User: What is the target, and where does the binder sit?

Reply: It is a TetR/AcrR family transcriptional regulator from Pseudomonadota. A 64-residue, two-helix minibinder lies across several of its helices and loops, on a surface with both hydrophobic and charged patches. All structures and binding effects here come from prediction, not experiment.

User: Here is the target: MIQRPIRYHPFDLAALDSLSAFVIAEAMASKAQKSRTRLDPAERRRSILDHAAEMVGRDGVAAISMDSIAQAAGVSKSLVYNYFPNLEVLLSELLERELRMLRREQNEAAKGAETFEGLVRGITHAYIKYIDERGLIIDRLQAEPSLSAVHDPTEYGRDAAVDYLAEIIGKHLDLPPDIAQAGVDISFGLPASAGMYLLRDQSRHTMSWQQVEDITVKMIVGAILSLKDDYIRNQQSLPSE

And the starting binder: MSFKELIALFQKFFKFMEKVDEFQEFIRDAKLGGMSPEEIEELEEQFEKAMKEFVKALREILNQ

Co-folded model of the target and the binder:
């Protein structure tokens, strides 16, 4: 007997918006009433991170110190320490911010996707564009051994974002959850590699950014679809239980 | 659920994660501004409850 899939009724997506907006707005409104009108510490903290990002993108991580960041931001070293207890925490928070910025751009680029390839192209395009505009900030920070020890997966949200993307792709392509998770995790490392390829040999490239993007998208889509083909073939050879 | 509907749900999750980031920045600023640990803990408990409710609702839609 062929089992029918459960029919989806669109859940009230507006209810999801209302739920998250209500709780966050209530928490932030309560704070605004208690601490309004002061010089904005969040703006000062953000400015410090902005200068650090420019320095990492331009000069790499080795050139960065609390002193050089303070100098670039035009503030005292002690003021930087008010926001960040040490350089490792500052750079870890910078990495988290840059990754969230990248994910926001990837979501915008994929917003109207109606096909798997369209989704992959949006995600890939946003990453290559990020590297073109901001340089290797994320990649340089991720290469630091000291930051891997302070990186908090729950605060970064990698697990949640990758998990939901893998669930979407797995449902769309009828892949087992484990296969979808691994395939997404492995293959969606390719956009970063594409950006690094373009920057590493800019004066000698025979390919445009668009051509490299097209190759990258084709590699990701092809890899995932190949996993689907293998799964279907193996299912047909397994005994029913 | 169509692929387009699944993408829309994913977009709602990412918008929620942006609010998580805003809340975490708010808490950092509140600590710098001297808000009491008791008030901070209460706000964090309210936020955690809302986050669990949102993720639960998201999962229910995905699994229908």
């Amino acid at each position: 007997m062929i089992q029918r899939p459960i029919r989806y009724h669109p859940f009230d997506l507006a209810a999801l918006d209302s739920l998250s907006a209500f709780v966050i707005a209530e928490a932030m409104a309560s704070k605004a009433q208690k601490s309004r009108t002061r010089l904005d510490p969040a703006e000062r903290r953000r400015s410090i991170l902005d200068h650090a990002a420019e320095m990492v993108g331009r000069d790499g991580v080795a050139a960065i110190s609390m002193d050089s960041i303070a100098q670039a931001a035009g503030v005292s070293k002690s003021l930087v320490y008010n926001y960040f207890p040490n350089l490792e925490v500052l750079l870890s928070e910078l990495l988290e911010r840059e990754l969230r910025m990248l994910r926001r751009e990837q979501n915008e680029a994929a917003k109207g996707a109606e096909t798997f390839e369209g989704l992959v192209r949006g995600i890939t395009h946003a990453y290559i564009k990020y590297i073109d505009e901001r340089g290797l900030i994320i990649d340089r920070l991720q290469a630091e051994p000291s930051l891997s020890a302070v990186h908090d997966p729950t605060e970064y949200g990698r697990d949640a974002a990758v998990d939901y993307l893998a669930e979407i792709i797995g449902k769309h392509l009828d892949l087992p959850p484990d296969i979808a998770q691994a395939g997404v995790d492995i293959s969606f490392g390719l956009p970063a590699s594409a950006g690094m390829y373009l920057l590493r040999d800019q004066s000698r490239h025979t390919m445009s950014w668009q051509q490299v993007e097209d190759i990258t998208v084709k590699m990701i889509v092809g890899a995932i679809l190949s996993l689907k083909d293998d799964y279907i073939r193996n299912q047909q050879s397994l005994p029913s239980e | 659920m169509s692929f387009k509907e699944l993408i829309a749900l994913f977009q709602k999750f990412f918008k929620f994660m942006e609010k998580v980031d805003e809340f975490q920045e708010f808490i950092r600023d509140a600590k710098l501004g001297g808000m009491s640990p008791e008030e901070i803990e209460e706000l964090e408990e309210q936020f955690e409850k809302a986050m669990k409710e949102f993720v639960k609702a998201l999962r229910e839609i995905l699994n229908q």

The first candidate changes F to L at position 14, R to E at 28 and V to H at 55. What do the original residues touch?

Reply: Edited positions are always the binder's, and their partners are the target's. F14 lies against R103, N107 and A161, R28 pairs with E93 but sits near R45, and V55 grazes Y164. With these edits predicted affinity rises, making this the working design. L14 keeps N107, E28 forms a salt bridge with R100, and H55 meets Y156 and hydrogen bonds to Y164. An acid plausibly suits the arginine-rich patch, though no edit is isolated.

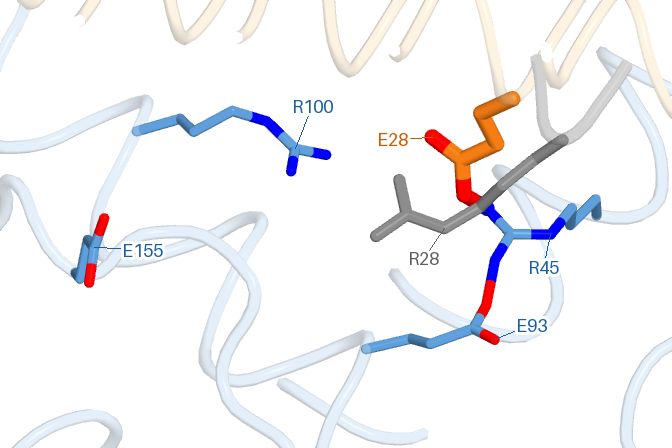
R to E at position 28 near target R45, E93 and R100, with the old side chain gray, the new orange and target residues blue. Here and below, any dashes link polar atoms that lie close in one sampled model; the discussion ignores those that don't recur across predictions.

User: What about K to R at position 56?

Reply: K56 only brushes target R7. Predicted affinity is essentially unchanged, so the working design stays. R56 finds no lasting partner, suggesting this position contributes little.

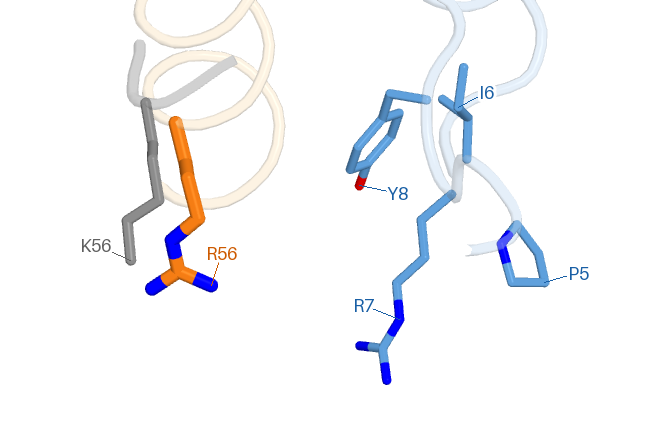
K to R at position 56, near target R7 and Y8.

User: And K to R at position 12?

Reply: K12 touches target L16 and pairs with D17. The edit is computed to be neutral and is not kept. R12 preserves the salt bridge and touches L13, so either positive side chain seems to serve.

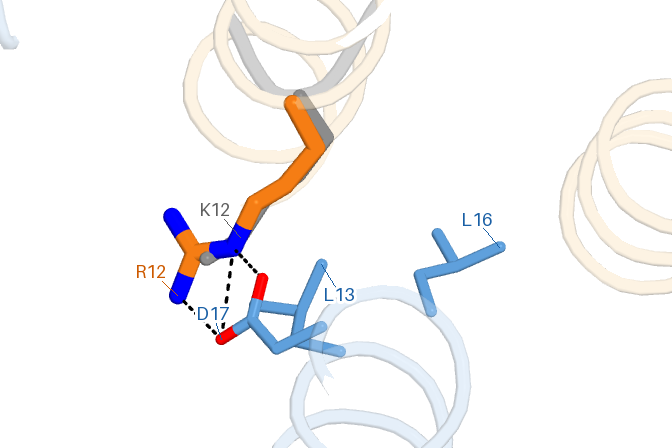
K to R at position 12, with target L13, L16 and D17.

User: Q to W at position 11, with K to S at 52?

Reply: Q11 hydrogen bonds to the target backbone at A110 and A113, while K52 has no regular partner. The pair is expected to hurt and is dropped. W11 rests against N107, A110 and K111, and S52 stays unengaged. The added bulk probably fails to repay the lost hydrogen bonds.

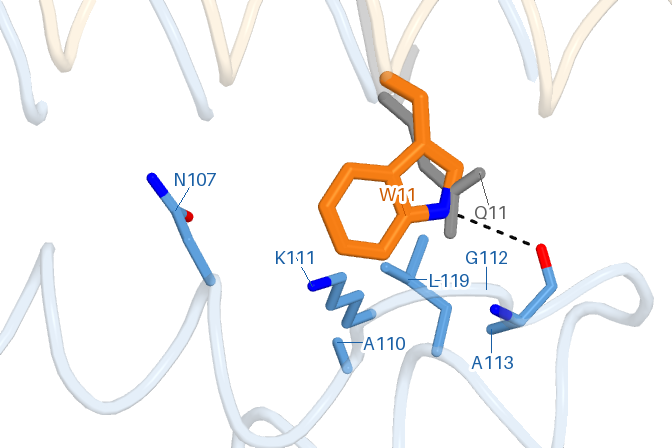
Q to W at position 11, with target N107, A110, K111 and A113.

User: L to Y at position 6, with M to Q at 17?

Reply: L6 touches target I168, and M17 touches Y156. This candidate is predicted to boost binding and becomes the working design. Y6 spans I168 and K171, while Q17 meets R103 and hydrogen bonds to the backbone of Y156 and G157. Both the broader ring and the amide may contribute.

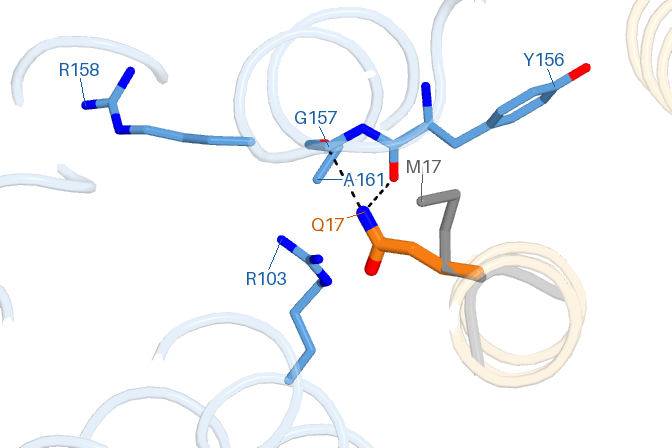
M to Q at position 17, with target R103, Y156 and G157.

User: A to Q at position 30?

Reply: A30 has no consistent target contact. The edit is computed to be favorable and carries forward. Q30 merely skims S35. Elsewhere, binder H55 gains a hydrogen bond to the backbone of target E155, but others disappear, so the contacts offer no clear explanation.

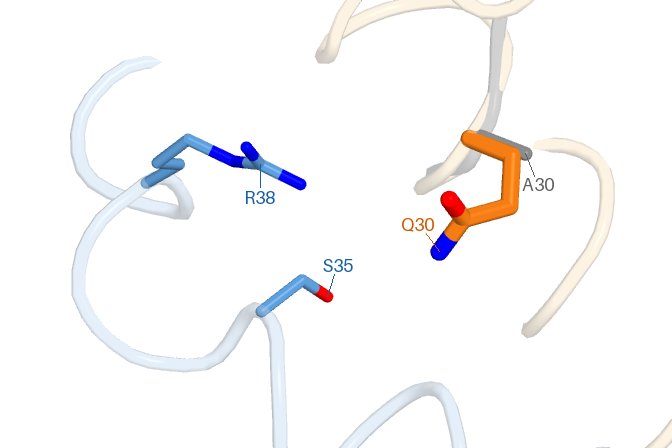
A to Q at position 30, near target S35 and R38.

User: Y to F at position 6, K to E at 12 and Q to V at 17?

Reply: Y6 touches target I168 and K171. K12 touches L13 and L16 and pairs with D17. Q17 meets R103 and hydrogen bonds to N107 and the Y156 backbone. Predicted affinity falls sharply, and the edits are discarded. F6 keeps both partners, but E12 disengages and V17 retains only a nonpolar contact with Y156. The likely costs are reversing the charge beside D17 and removing the amide.

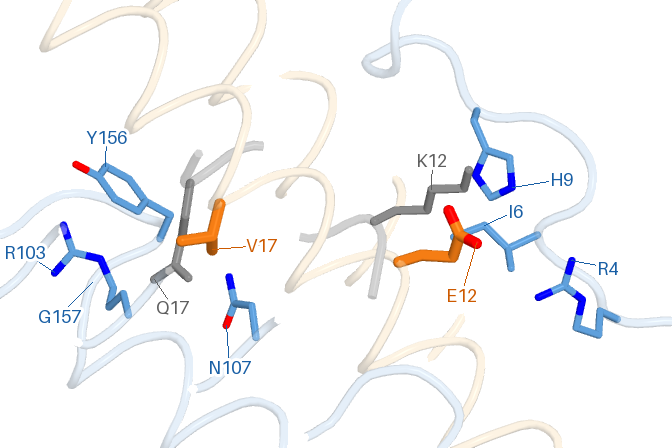
K to E at position 12 and Q to V at 17, with target residues including R103, N107 and Y156.

User: L to R at position 32, L to F at 43 and M to I at 51?

Reply: L32 nestles among target P41, A42, R45 and Y83, L43 touches M28, and M51 grazes E155. The combination is predicted to diminish binding and is set aside. F43 adds K31, and I51 leans on E155. R32 pairs with E93 but gives up most of the leucine's contacts and puts positive charge beside R45, a plausible cost.

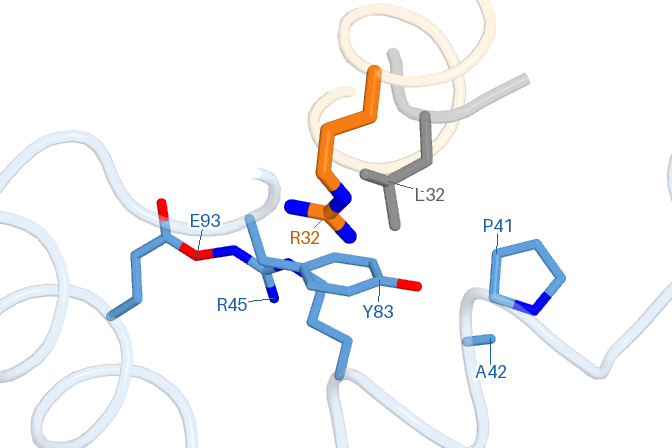
L to R at position 32, with target P41, A42, R45, Y83 and E93.

User: E to Y at position 5, with I to Y at 7?

Reply: E5 brushes target L13, and I7 sits against E114 and T115. These edits are computed to be strongly unfavorable, so the working design stands. Y5 touches L13, and Y7 reaches A110, A113 and L119. Binder F3 changes partners, and binder K4 loses its salt bridge with target E114. The added bulk may disturb this end of the helix.

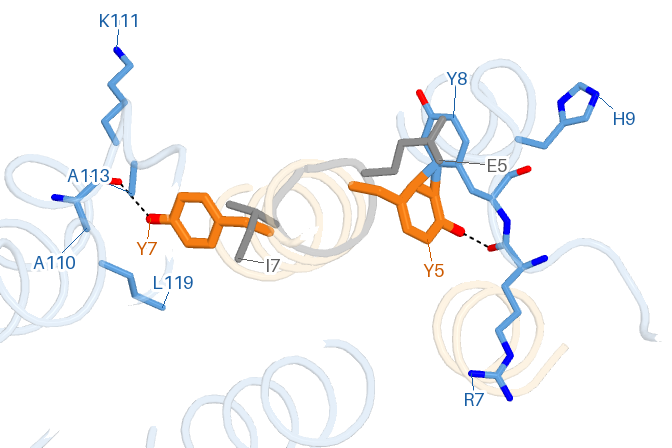
I to Y at position 7 and E to Y at 5, with target residues including Y8, A110, A113 and L119.

User: E to S at position 5, K to Q at 19 and F to Q at 47?

Reply: E5 skims target L13, K19 lies along F22 and A25, and F47 touches I24. Predicted affinity falls, and none is kept. S5 contacts nothing steadily, Q19 hydrogen bonds to S20, and Q47 only grazes P153. Lost hydrophobic contact may be responsible.

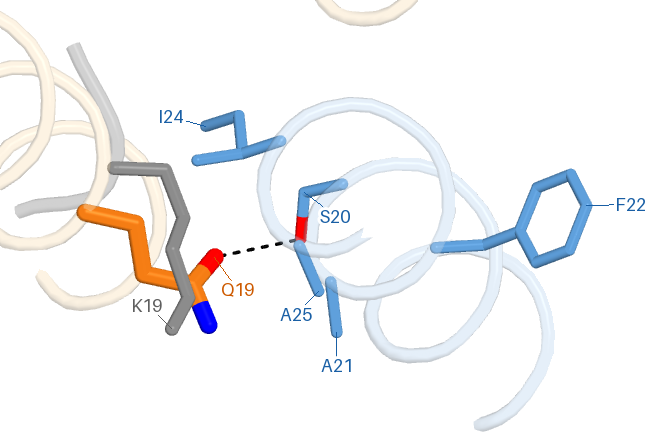
K to Q at position 19, with target S20, F22 and A25.

User: Y to L at position 6, by itself?

Reply: Y6 spans target I168 and K171. Reverting is expected to hurt, so tyrosine stays. L6 reaches only I168, suggesting that the ring's extra reach contributed to the earlier predicted gain.

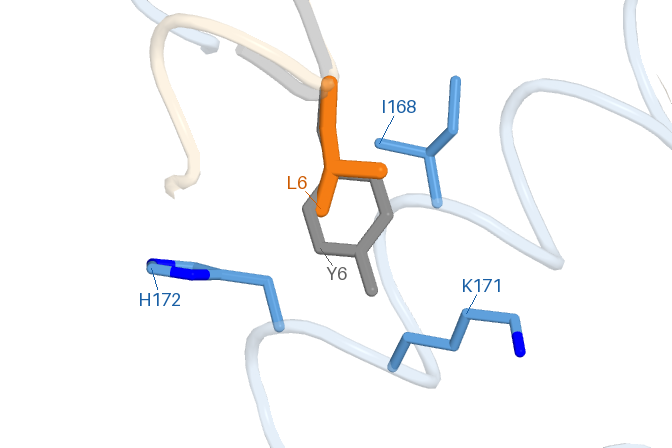
Y to L at position 6, with target I168, K171 and H172.

User: M to W at position 51?

Reply: M51 makes only glancing contact with target E155. The edit is computed to be unfavorable and is not adopted. W51 lies against E155 and Y156, but binder F16 loses Y156 and binder H55 loses its bond to E155. In this setting the ring may crowd its neighbours.

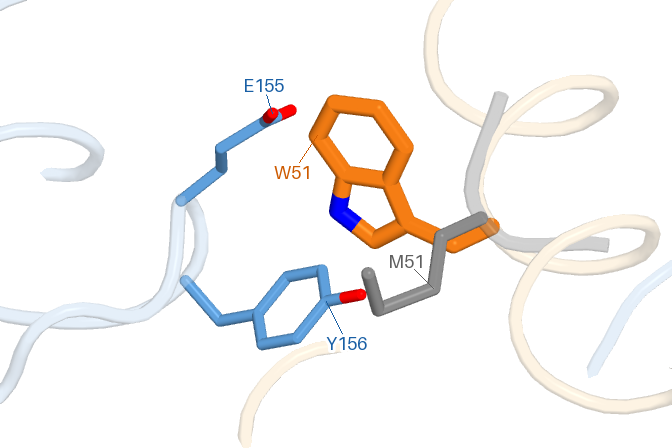
M to W at position 51, with target E155 and Y156.

User: K to Y at position 19?

Reply: K19 runs alongside target F22 and A25. The edit is predicted to diminish binding, so lysine remains. Y19 finds no stable partner, and binder F47 loses target I24. A long, flexible chain perhaps fits here better than a rigid ring.

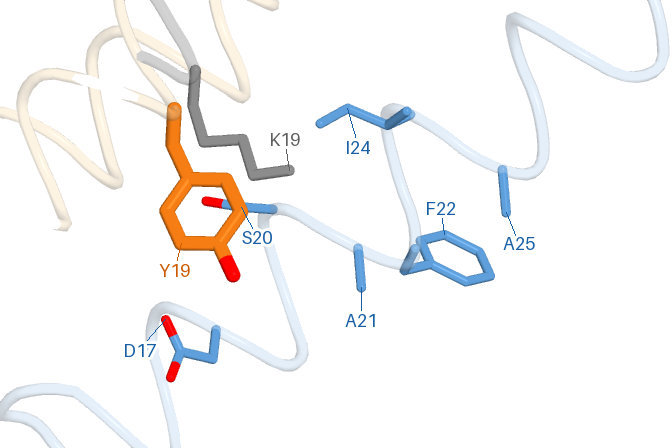
K to Y at position 19, with target F22, I24 and A25.

User: L to E at position 9, F to Y at 54 and R to M at 59?

Reply: L9 touches target L13, and F54 touches L16, L19 and F22. R59 lies on Y164 and pairs with E167. Predicted affinity falls steeply, and the candidate is dropped. The binder shifts position: E9 makes a backbone-mediated hydrogen bond with Y164, Y54 meets L13 and L16, and M59 keeps only Y164. Polar groups in a hydrophobic patch and the missing salt bridge could both matter.

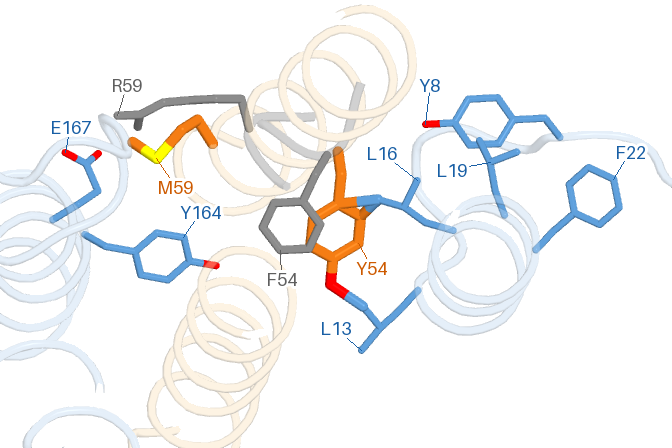
F to Y at position 54 and R to M at 59, with target L13, L16, Y164 and E167.

User: V to A at position 20, with M to W at 51?

Reply: V20 touches target Y156, and M51 brushes E155. Together the edits are expected to help, giving a new working design. A20 keeps Y156 and adds a backbone hydrogen bond. W51 now hydrogen bonds to E155 and reaches Y156, A160 and Y164. Since tryptophan alone is predicted to hurt, the smaller alanine may make room for it, although alanine is never tried alone.

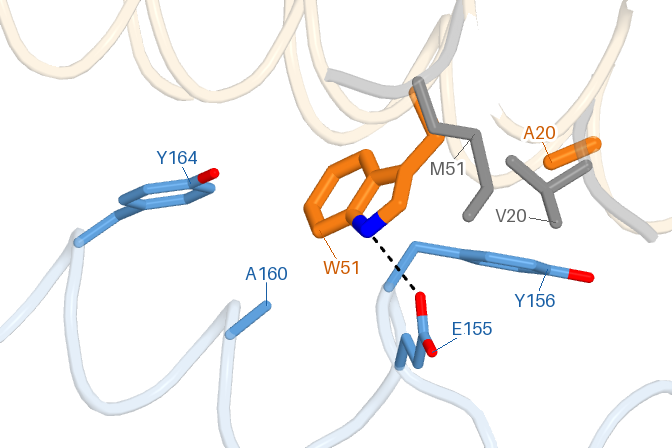
M to W at position 51 and V to A at 20, with target E155, Y156, A160 and Y164.

User: I to L at position 7, A to I at 50 and N to R at 63?

Reply: I7 touches target E114, T115 and L119, A50 touches V23, and N63 grazes E167 and K171. Predicted affinity holds about level, so the working design stays. L7 loses L119, I50 adds L19 and F22, and R63 remains peripheral. Small gains and losses may cancel.

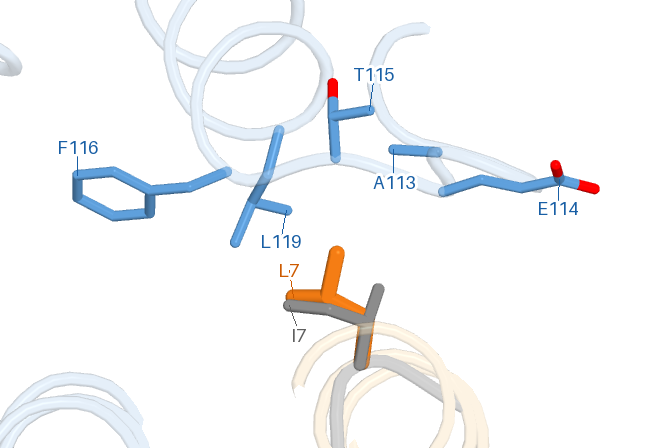
I to L at position 7, with target E114, T115 and L119.

User: Which design is best overall?

Reply: The working design with L14, E28, H55, Y6, Q17, Q30, A20 and W51. Its modelled interface is confident, and its predicted affinity is far above the start's.

Its sequence is: MSFKEYIALFQKFLKFQEKADEFQEFIEDQKLGGMSPEEIEELEEQFEKAWKEFHKALREILNQ

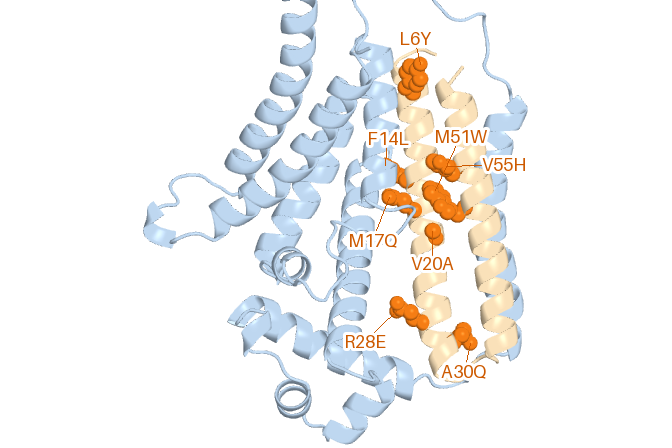
The final complex, with the target pale blue, the binder pale orange and side chains that differ from the start as orange spheres.

User: What does this target want from a binder?

Reply: The predictions favor a hydrophobic core, with binder F3, F10 and F13 covering the target surface around F116, L119, A161, Y164 and I168. They favor a ring at position 6 reaching target K171, and tryptophan at 51 against Y156 when paired with alanine at 20. Binder L32 and F54 supply hydrophobic contacts with target Y83 and L16.

Around that core, the favored designs carry glutamines at 11 and 17 to bond with target loop backbones, and histidine at 55 for target Y164. Their charges complement the target's: positive at 4, 12 and 59 for E114, D17 and E167, and negative at 28 for R45 and R100.

The predictions argue against tyrosine at 19, leucine at 6, and tryptophan at 51 while valine occupies 20. With less certainty, because those edits come in groups, they also disfavor large rings at 7 and 11, an acid at 12, valine at 17, and polar or charged replacements at 9, 32, 47 and 54.